A histidine in a loop, just beyond a strand of hydrophobic residues and near a helix bearing both charges, distinguished the site on this target, a DUF3052 domain-containing protein from a Candidatus Saccharibacteria bacterium. The binder was a 125-residue nanobody. All structures and binding effects were computed, and none was tested experimentally.

Target: MARYSDKSLVNKLGLKTDMTSMFLHAPDEYYEALGIPVQLSDVKQYEFMHAFFTDKSRMAKEAPILVRNLADKGMLWISWPKKSAQKIVPSDITEQDLRDIFLPLGVVDIKVCAVTDVWSGLKFTWRKK

Starting nanobody: QVQLVESGGGSVQAGGSLRLSCAASGSISSFGALGWFRQAPGKEREGVAALNQENGKAYYANSVKGRFTVSLDNAKNTVYLQMNSLKPEDTALYYCAASDLYGDPRNPFGFFAYWGQGTQVTVSA

Structure prediction before any mutation:
């Protein structure tokens, strides 16, 4: 596995090598860029999570589980295909769908960015009390 | 309130076989994934085998591929781990587990939230 060689993506995401991390449904190019190993250990709370979705109903079903496993000061990145990439990766997800699904779970969106040429990302963290 | 109860553990000599069973109090068809984990003394708990119910595929840790088989019997509401060609390194407390998420092939052992109490497997040289 190579070290993180795309420091611009790592910086955009806030990913540090010592974080407990979980990656879900990520495309191969994302795993290749970051060198993510197969996860064989159970960790109950993650400091960094990044999940990719193309299907709104699957995102809605899985969102509570992702948030339940988000560490107290953790970062939860959710990605969906860009509008410009719909012919490559069809999707029924809009950015507003992310907010409609995740905000009721107690997190808030704080940053949006392009993750790759195909995928947008929206960063969530726990809402302050 | 999902309860998972393992059975079938025991002591066996290297090269032997055991079959672990896991009975569930709720329907196992409602989970996205079912799996087996193990923890040897002084080690982190590790994934052994997982069955993805979305695509029907089984995933195995490299250390057990070709020797262990995960399966399920929906009629008996039971998941199994057939362990063949056992080695002393397989000695551990074995847990049945379930997840609400459908497994990702690159992360087959994440998000398991429901756990049994464990059954001991001891393999002597």
């Amino acid at each position: 596995m190579a070290r993180y060689s795309d420091k611009s993506l790592v910086n955009k995401l806030g990913l540090k090598t010592d974080m407990t991390s979980m990656f879900l449904h990520a495309p191969d190019e994302y795993y290749e860029a970051l060198g993510i190993p197969v996860q064989l250990s159970d960790v109950k709370q993650y400091e960094f999570m990044h999940a990719f979705f193309t299907d709104k109903s699957r995102m809605a079903k899985e969102a509570p589980i992702l948030v339940r496993n988000l560490a107290d000061k953790g970062m939860l990145w959710i990605s969906w295909p860009k509008k410009s990439a719909q012919k490559i990766v069809p999707s029924d997800i809009t950015e507003q769908d992310l907010r409609d699904i995740f905000l009721p779970l107690g997190v808030v969106d704080i940053k949006v960015c392009a993750v790759t040429d195909v995928w947008s990302g929206l960063k969530f963290t726990w809402r302050k009390k | 309130q999902v309860q998972l109860v393992e059975s079938g553990g025991g002591s066996v000599q290297a090269g032997g076989s055991l079959r672990l069973s896991c009975a569930a109090s709720g329907s196992i068809s409602s989970f996205g994934a079912l799996g087996w984990f193990r923890q040897a003394p002084g080690k982190e708990r590790e994934g052994v085998a997982a069955l993805n119910q979305e695509n029907g595929k089984a995933y195995y840790a490299n250390s057990v591929k070709g020797r262990f088989t995960v399966s399920l019997d929906n009629a008996k509401n039971t998941v199994y781990l057939q362990m063949n060609s056992l080695k002393p390194e397989d000695t551990a407390l074995y847990y049945c587990a379930a997840s609400d998420l459908y497994g990702d092939p690159r992360n087959p052992f994440g998000f398991f939230a429901y756990w049994g109490q464990g059954t001991q497997v001891t393999v002597s040289a």

Numbering runs sequentially along each chain, not by an antibody scheme. Mutated residues are the binder's, and their contact partners the target's. Each step was made on the running best and compared with it.

## Step 1

Asp100→His, Tyr102→Met, Asp104→Gly and Phe109→Ser altered CDR3. Asp100 had rested against Ile65 and Asp104 had hydrogen-bonded to the His25 backbone, while both aromatics only grazed the target. The set was flagged for a possible loss of predicted affinity. The variant could not be placed reliably, perhaps partly because glycine lacks aspartate's hydrogen-bonding side chain.

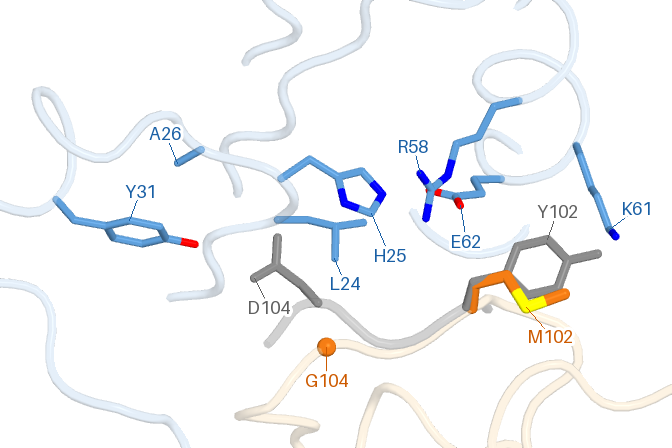
Tyr102→Met and Asp104→Gly, overlaid on the earlier pose near His25 and Glu62, with old side chains gray, new ones orange and target residues blue. Each close-up shows one of several predicted models, with close polar atoms joined by dashes; only those that persist from model to model count as bonds in the text.

## Step 2

Asp100→Glu, Leu101→Gln, Tyr102→Phe and Phe111→Asp were combined. Leu101 had contacted Glu62 and Ile65, and Phe111 had covered Met22, Leu24, Met49, Leu66 and Asn69. The computed effect was unfavorable for binding. No dependable pose emerged, plausibly because polar groups suit this largely hydrophobic patch poorly.

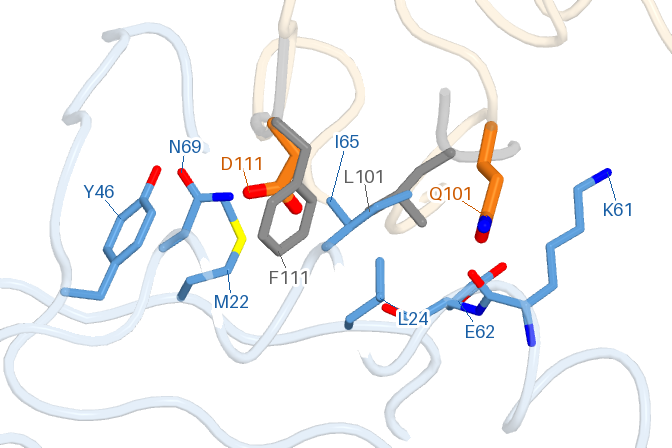
Phe111→Asp and Leu101→Gln, overlaid on the earlier pose near Met22, Leu24 and Ile65.

## Step 3

Asn52→Asp in CDR2 accompanied Leu101→Ile, Phe111→Leu and Ala113→Gln. Of the old residues, only Leu101 and Phe111 had steady contacts, at that same patch. The model suggested higher affinity than before, and all four mutations were kept.

The pose shifted, and framework Trp115 left target Asp42. Ile101 added Leu24 to its partners, Leu111 met Met22, Tyr46 and Asn69, and Gln113 reached Ile65, while Asp52 stayed clear. The reshaped hydrophobic side chains may have seated the loop better.

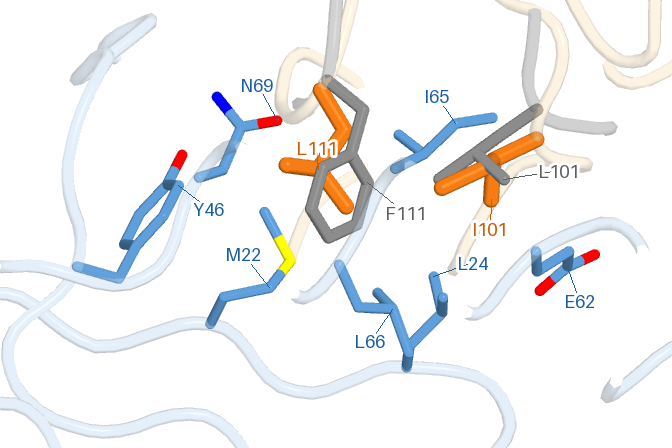
Phe111→Leu and Leu101→Ile beside Met22, Leu24, Tyr46 and Ile65.

## Step 4

Tyr102→Leu alone replaced a ring that brushed Leu24, His25, Arg58, Lys61 and Glu62. It was predicted to impair binding and was dropped. Leucine skimmed only Leu24 and Arg58, so it apparently gave up weak contacts without forming firm ones.

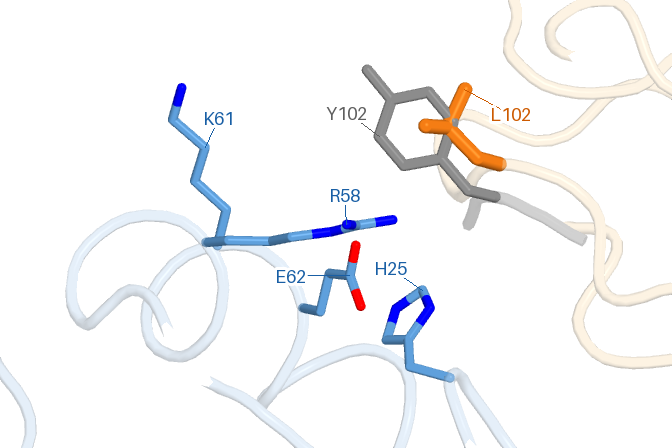
Tyr102→Leu near His25, Arg58, Lys61 and Glu62.

## Step 5

Tyr102→Leu returned with Gly32→Asp in CDR1 and Ala58→Pro in CDR2, two positions lacking steady contacts. The variant showed a predicted affinity gain and became the running best.

Asp32 formed salt bridges with target Arg58 and Lys61. Leu102 now lay against Arg58 and hydrogen-bonded through its backbone to Glu62, and binder Asp100 met Lys61; Pro58 made no steady contact. Since Leu102 alone had scored worse, its value seemed to depend on context, possibly on Asp32 anchoring the binder to the basic pair.

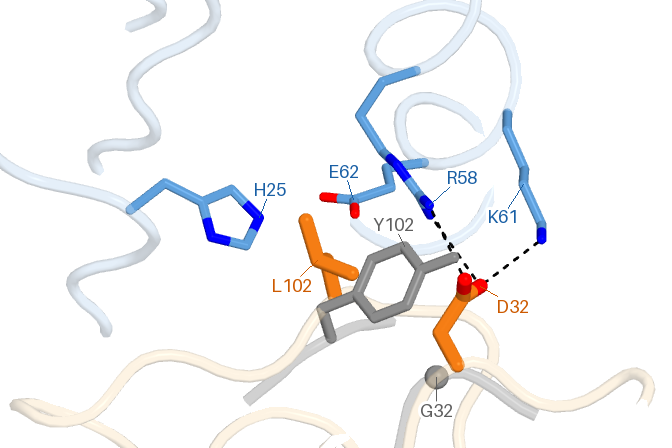
Tyr102→Leu and Gly32→Asp near Arg58, Lys61 and Glu62.

## Step 6

Glu54→His in CDR2 joined Ile101→Val and Gly110→Ile. Glu54 by then had no steady partner, Ile101 touched Leu24, Glu62 and Ile65, and Gly110 grazed Met22. The variant was predicted to perform better than the running best and replaced it.

Val101 kept the same partners and His54 found none, whereas Ile110 reached Met22, Leu24 and Gln39. Framework Glu44 and Arg45 engaged target Ser41 and Asp42. Extra hydrophobic burial at position 110 was a likely, though not isolated, contributor.

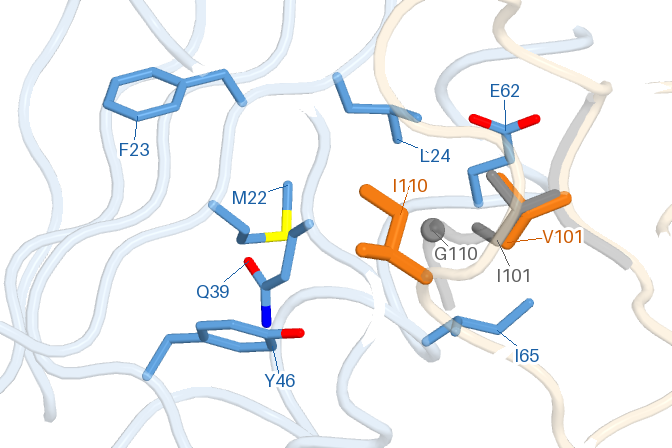
Ile101→Val and Gly110→Ile beside Met22, Leu24, Gln39 and Ile65.

## Step 7

Ile28→Leu changed a CDR1 residue with no steady contact. It was flagged as probably neutral for predicted affinity and was not kept. Leucine likewise stayed off the target.

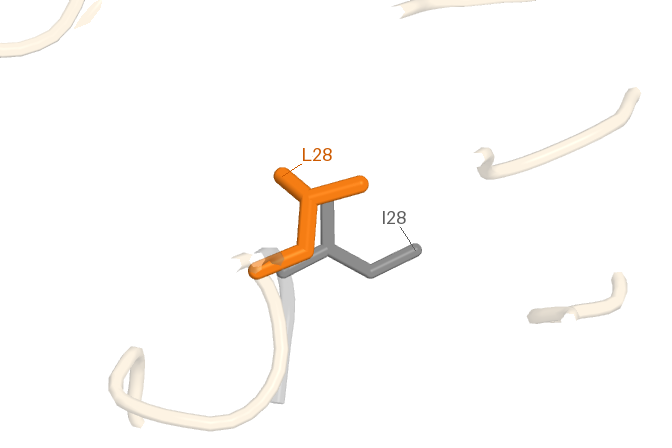
Ile28→Leu, with no target residue close enough to draw.

## Step 8

Asp32→Ile, Asn107→Glu and Phe109→Ile were made together. Asp32 had paired with Arg58 and Lys61, Asn107 had hydrogen-bonded to Tyr31 and the Phe23 backbone, and Phe109 had touched Leu40. The computed effect on binding was strongly unfavorable. The pose became uncertain; isoleucine cannot form salt bridges, and glutamate lacks asparagine's hydrogen-bond donor, so either loss may have mattered.

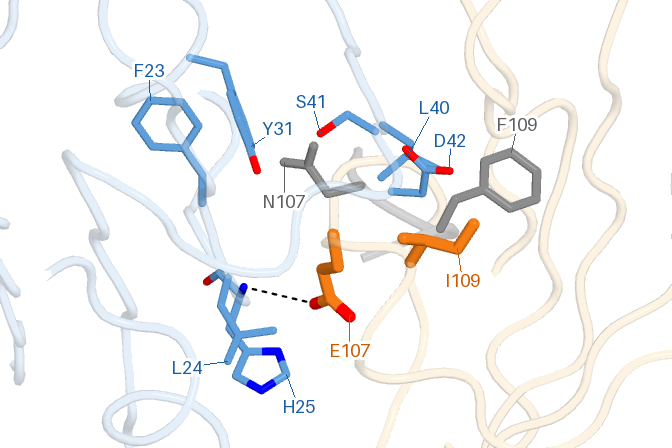
Asn107→Glu and Phe109→Ile near Phe23, Tyr31 and Leu40.

## Step 9

Pro58→Thr, Asp100→Gly and Val101→Ile came next. Pro58 had no steady partner, Asp100 skimmed the helix from Arg58 to Ile65, and Val101 contacted Leu24, Glu62 and Ile65. The model put affinity far lower than before.

Ile101 added Leu66, but binder Asp32 lost its bridge to Arg58 and approached the like-charged Glu62, and Leu102 lost its hold on both residues. Isoleucine had been tolerated earlier, so altered loop geometry from the other mutations was a plausible cause.

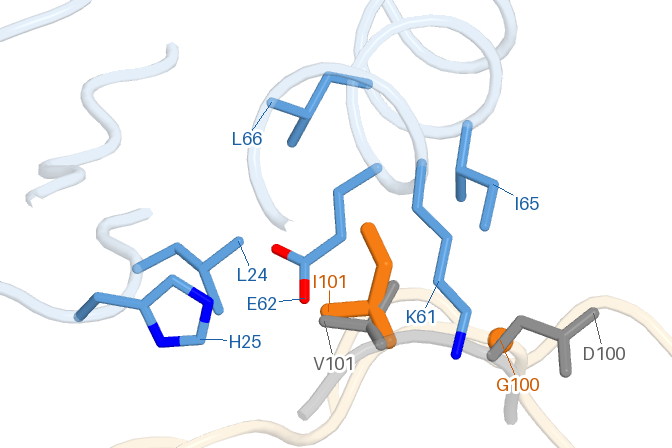
Val101→Ile and Asp100→Gly near Lys61, Glu62, Ile65 and Leu66.

## Step 10

Val101→Leu, Leu102→Gly and Gln113→Phe changed three residues facing the target helix, where Leu102 had held Arg58 and Glu62, and the other two Ile65. They were predicted to impair binding severely. No reliable complex resulted, perhaps because glycine removed packing and loosened the loop.

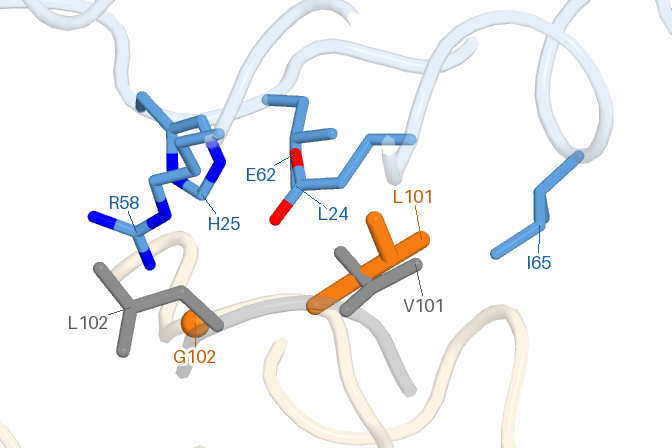
Val101→Leu and Leu102→Gly near Arg58, Glu62 and Ile65.

## Step 11

Asp104→Pro, Arg106→Thr and Ile110→Lys were combined. Asp104 had hydrogen-bonded to His25 and Tyr31, Arg106 had formed salt bridges with target Asp28 and Glu32, and Ile110 had covered Met22 and Leu24. Predicted affinity fell sharply. The binder's placement was unresolved, consistent with losing polar anchors while putting a charge at a hydrophobic surface.

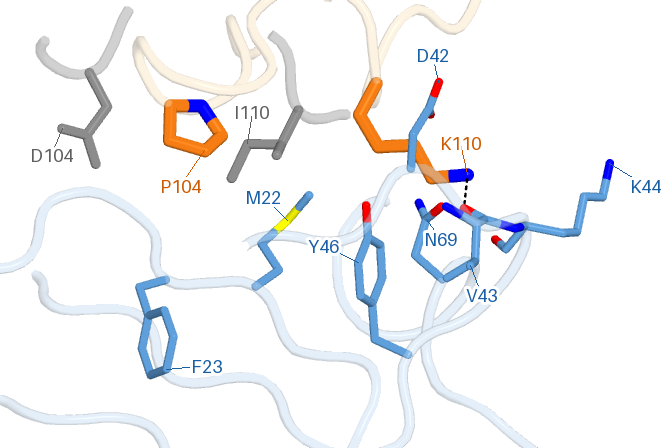
Ile110→Lys and Asp104→Pro, with Met22, Phe23 and Tyr46 among the target residues drawn.

## Step 12

Val101→Thr, Arg106→Lys and Ile110→Pro altered both hydrophobic contacts with Leu24 and the partner of target Asp28 and Glu32. The variant was expected to perform far worse than the running best.

Thr101 lost Leu24, and Pro110 had no steady contact. Lys106 stayed against Tyr31 and gained a backbone hydrogen bond with Gln39 but formed neither salt bridge, suggesting that positive charge alone did not replace arginine here.

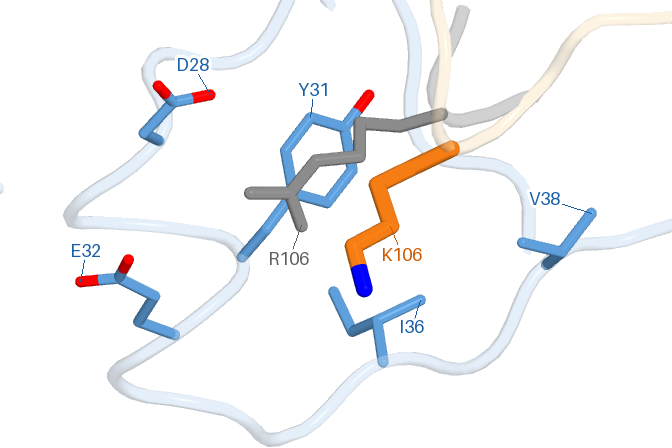
Arg106→Lys near target Asp28, Tyr31 and Glu32.

## Step 13

Asp100→Leu, Val101→Arg and Gln113→Val changed residues clustered around Ile65, which Asp100 touched only lightly. The set was flagged for a large loss of predicted affinity. The model settled on no pose, possibly because a long, charged arginine fitted poorly between Leu24 and Ile65.

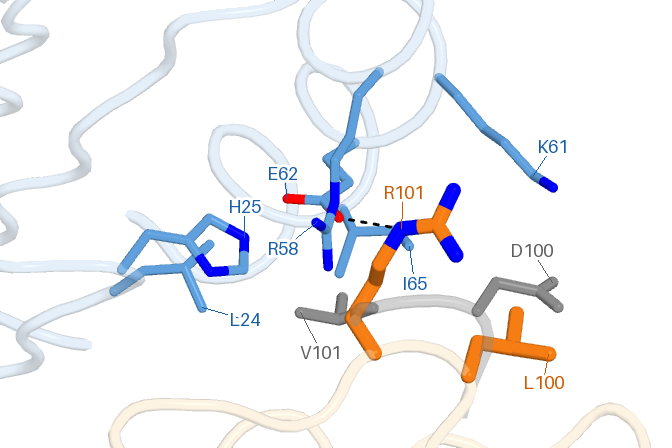
Val101→Arg and Asp100→Leu near Leu24, Glu62 and Ile65.

## Step 14

Gly103→Leu alone changed a CDR3 residue without steady contacts. The computed effect was favorable for binding, and the mutation was kept.

Leu103 had no steady partner either, but binder Leu102 gained His25 and Leu111 gained Leu24, while framework Glu44 and Arg45 released Ser41 and Asp42. The benefit therefore appeared indirect, perhaps from restricting the loop's flexibility.

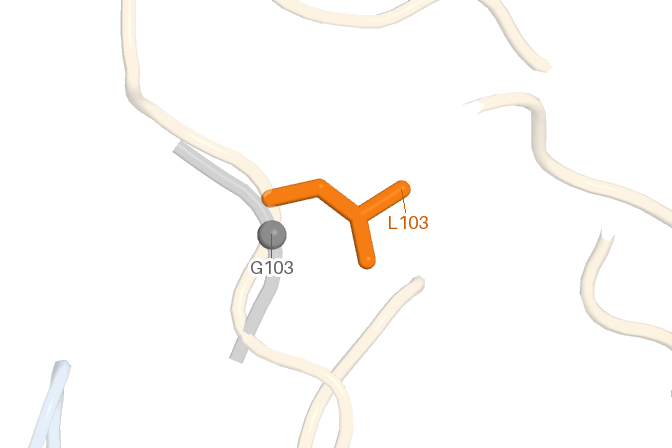
Gly103→Leu, with no target residue close enough to draw.

## Step 15

Ser30→Pro in CDR1 accompanied Asp100→Gly, Val101→Met and Arg106→Ser. Ser30 had no steady partner, Asp100 touched Lys61, Val101 sat between Leu24 and Ile65, and Arg106 paired with Asp28. The model indicated much lower affinity than before.

Met101 added Leu66, and Pro30 and Gly100 only grazed the helix. Ser106 kept Tyr31 without the salt bridge, and Leu111 lost Leu24; these losses presumably outweighed the additions.

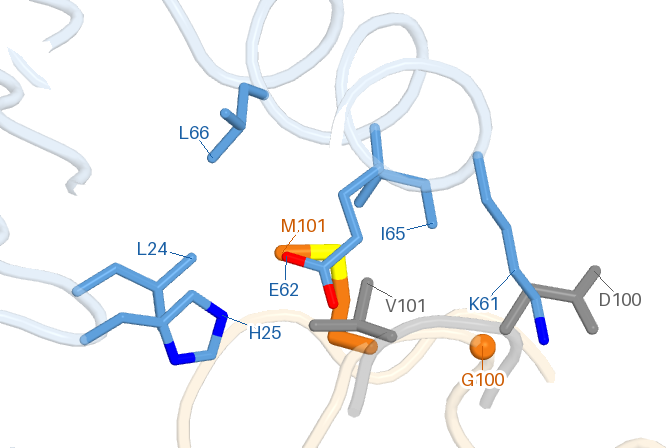
Val101→Met and Asp100→Gly near Leu24, Lys61, Ile65 and Leu66.

## Step 16

Asp32→Asn, Val101→Thr and Asp104→Ala changed the respective partners of Arg58 and Lys61, Leu24 and Ile65, and the His25 backbone. They were predicted to weaken binding greatly. No trustworthy pose remained, suggesting that similar shapes, as at positions 32 and 101, may not substitute for charge and hydrophobicity.

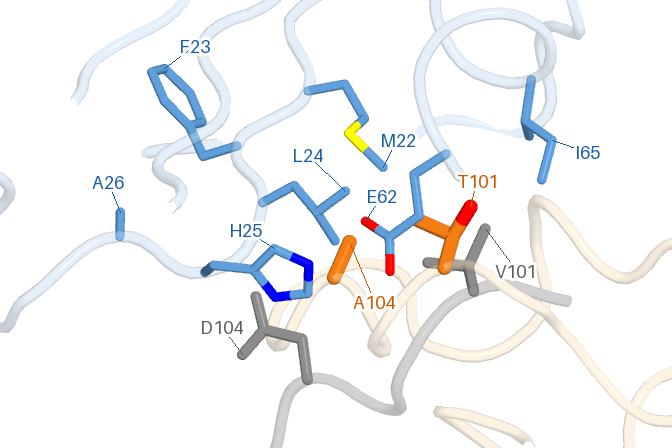
Val101→Thr and Asp104→Ala near Leu24, His25 and Ile65.

## Step 17

Val101→Tyr alone changed the residue lodged among Leu24, Glu62 and Ile65. Predicted affinity dropped steeply. The variant could not be positioned with confidence, most likely because the ring was too bulky for a space that had accepted aliphatic side chains.

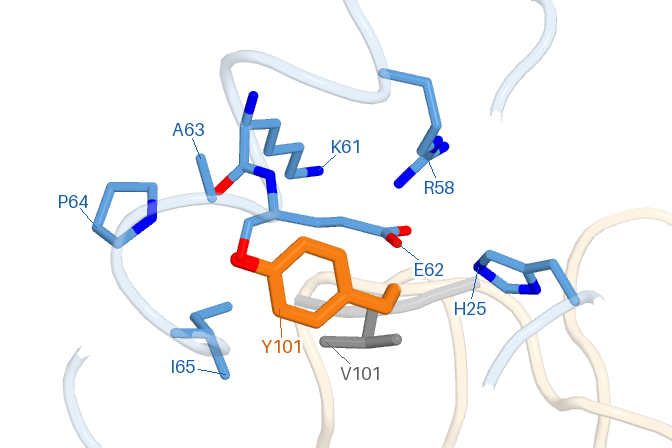
Val101→Tyr, overlaid on the earlier pose near His25, Glu62 and Ile65.

## Step 18

Arg106→Val, Asn107→Phe, Ile110→Val and Leu111→Tyr were combined. Arg106 had paired with Asp28, Asn107 had bonded to the Phe23 backbone, and Ile110 and Leu111 had shared Met22. The variant was predicted to perform far worse than the running best. Its pose was indeterminate, plausibly because two polar anchors disappeared together.

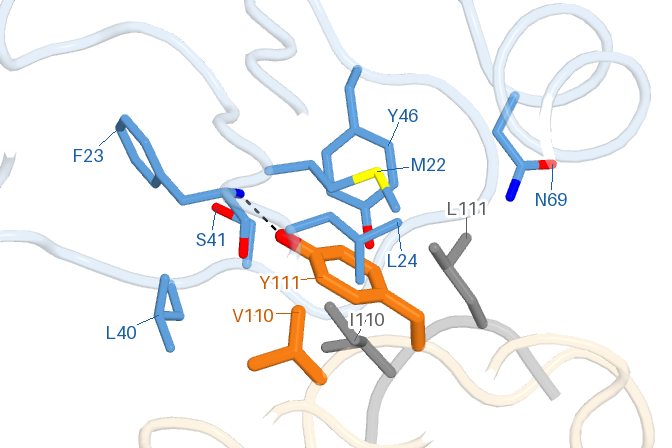
Leu111→Tyr and Ile110→Val near Met22, Leu24 and Asn69.

## What the predictions favor

The best design was that of step 14, carrying the changes from steps 3, 5, 6 and 14. Its predicted binding far exceeded that of the start, and its interface was modelled with confidence.

Final nanobody: QVQLVESGGGSVQAGGSLRLSCAASGSISSFDALGWFRQAPGKEREGVAALDQHNGKPYYANSVKGRFTVSLDNAKNTVYLQMNSLKPEDTALYYCAASDVLLDPRNPFILFQYWGQGTQVTVSA

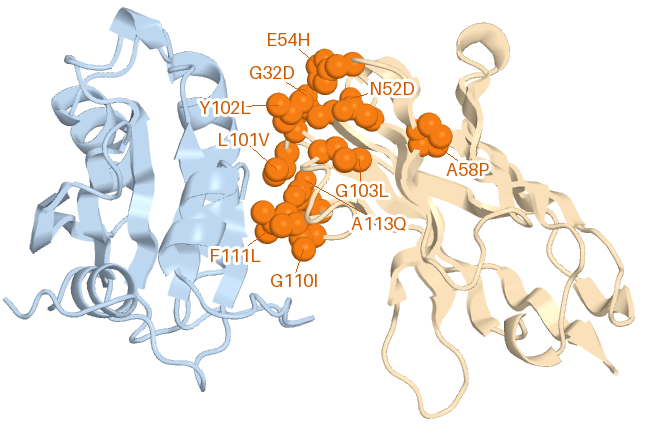
The final complex, with the target pale blue, the binder pale orange and side chains differing from the start as orange spheres.

The predictions favored an aliphatic CDR3 core: a compact Val101 between target Leu24 and Ile65, with Ile110 and Leu111 over Met22 and Gln113 against Ile65. Complementary charges flanked it, binder Asp32 facing target Arg58 and Lys61, and binder Arg106 facing target Asp28. Binder Asp104 and Asn107 supplied hydrogen bonds to the His25 and Phe23 backbones. Binder Asp100 and Leu102 lined the helix, although Leu102 appeared in an improved design only alongside Asp32 and Pro58, and Leu103 seemed to support the loop indirectly.

The predictions disfavored tyrosine at position 101 most directly. On the weaker evidence of combined mutations, they also argued against polar or charged residues in the hydrophobic core, glycine at positions 100, 102 or 104, and replacing Asp32, Arg106 or Asn107.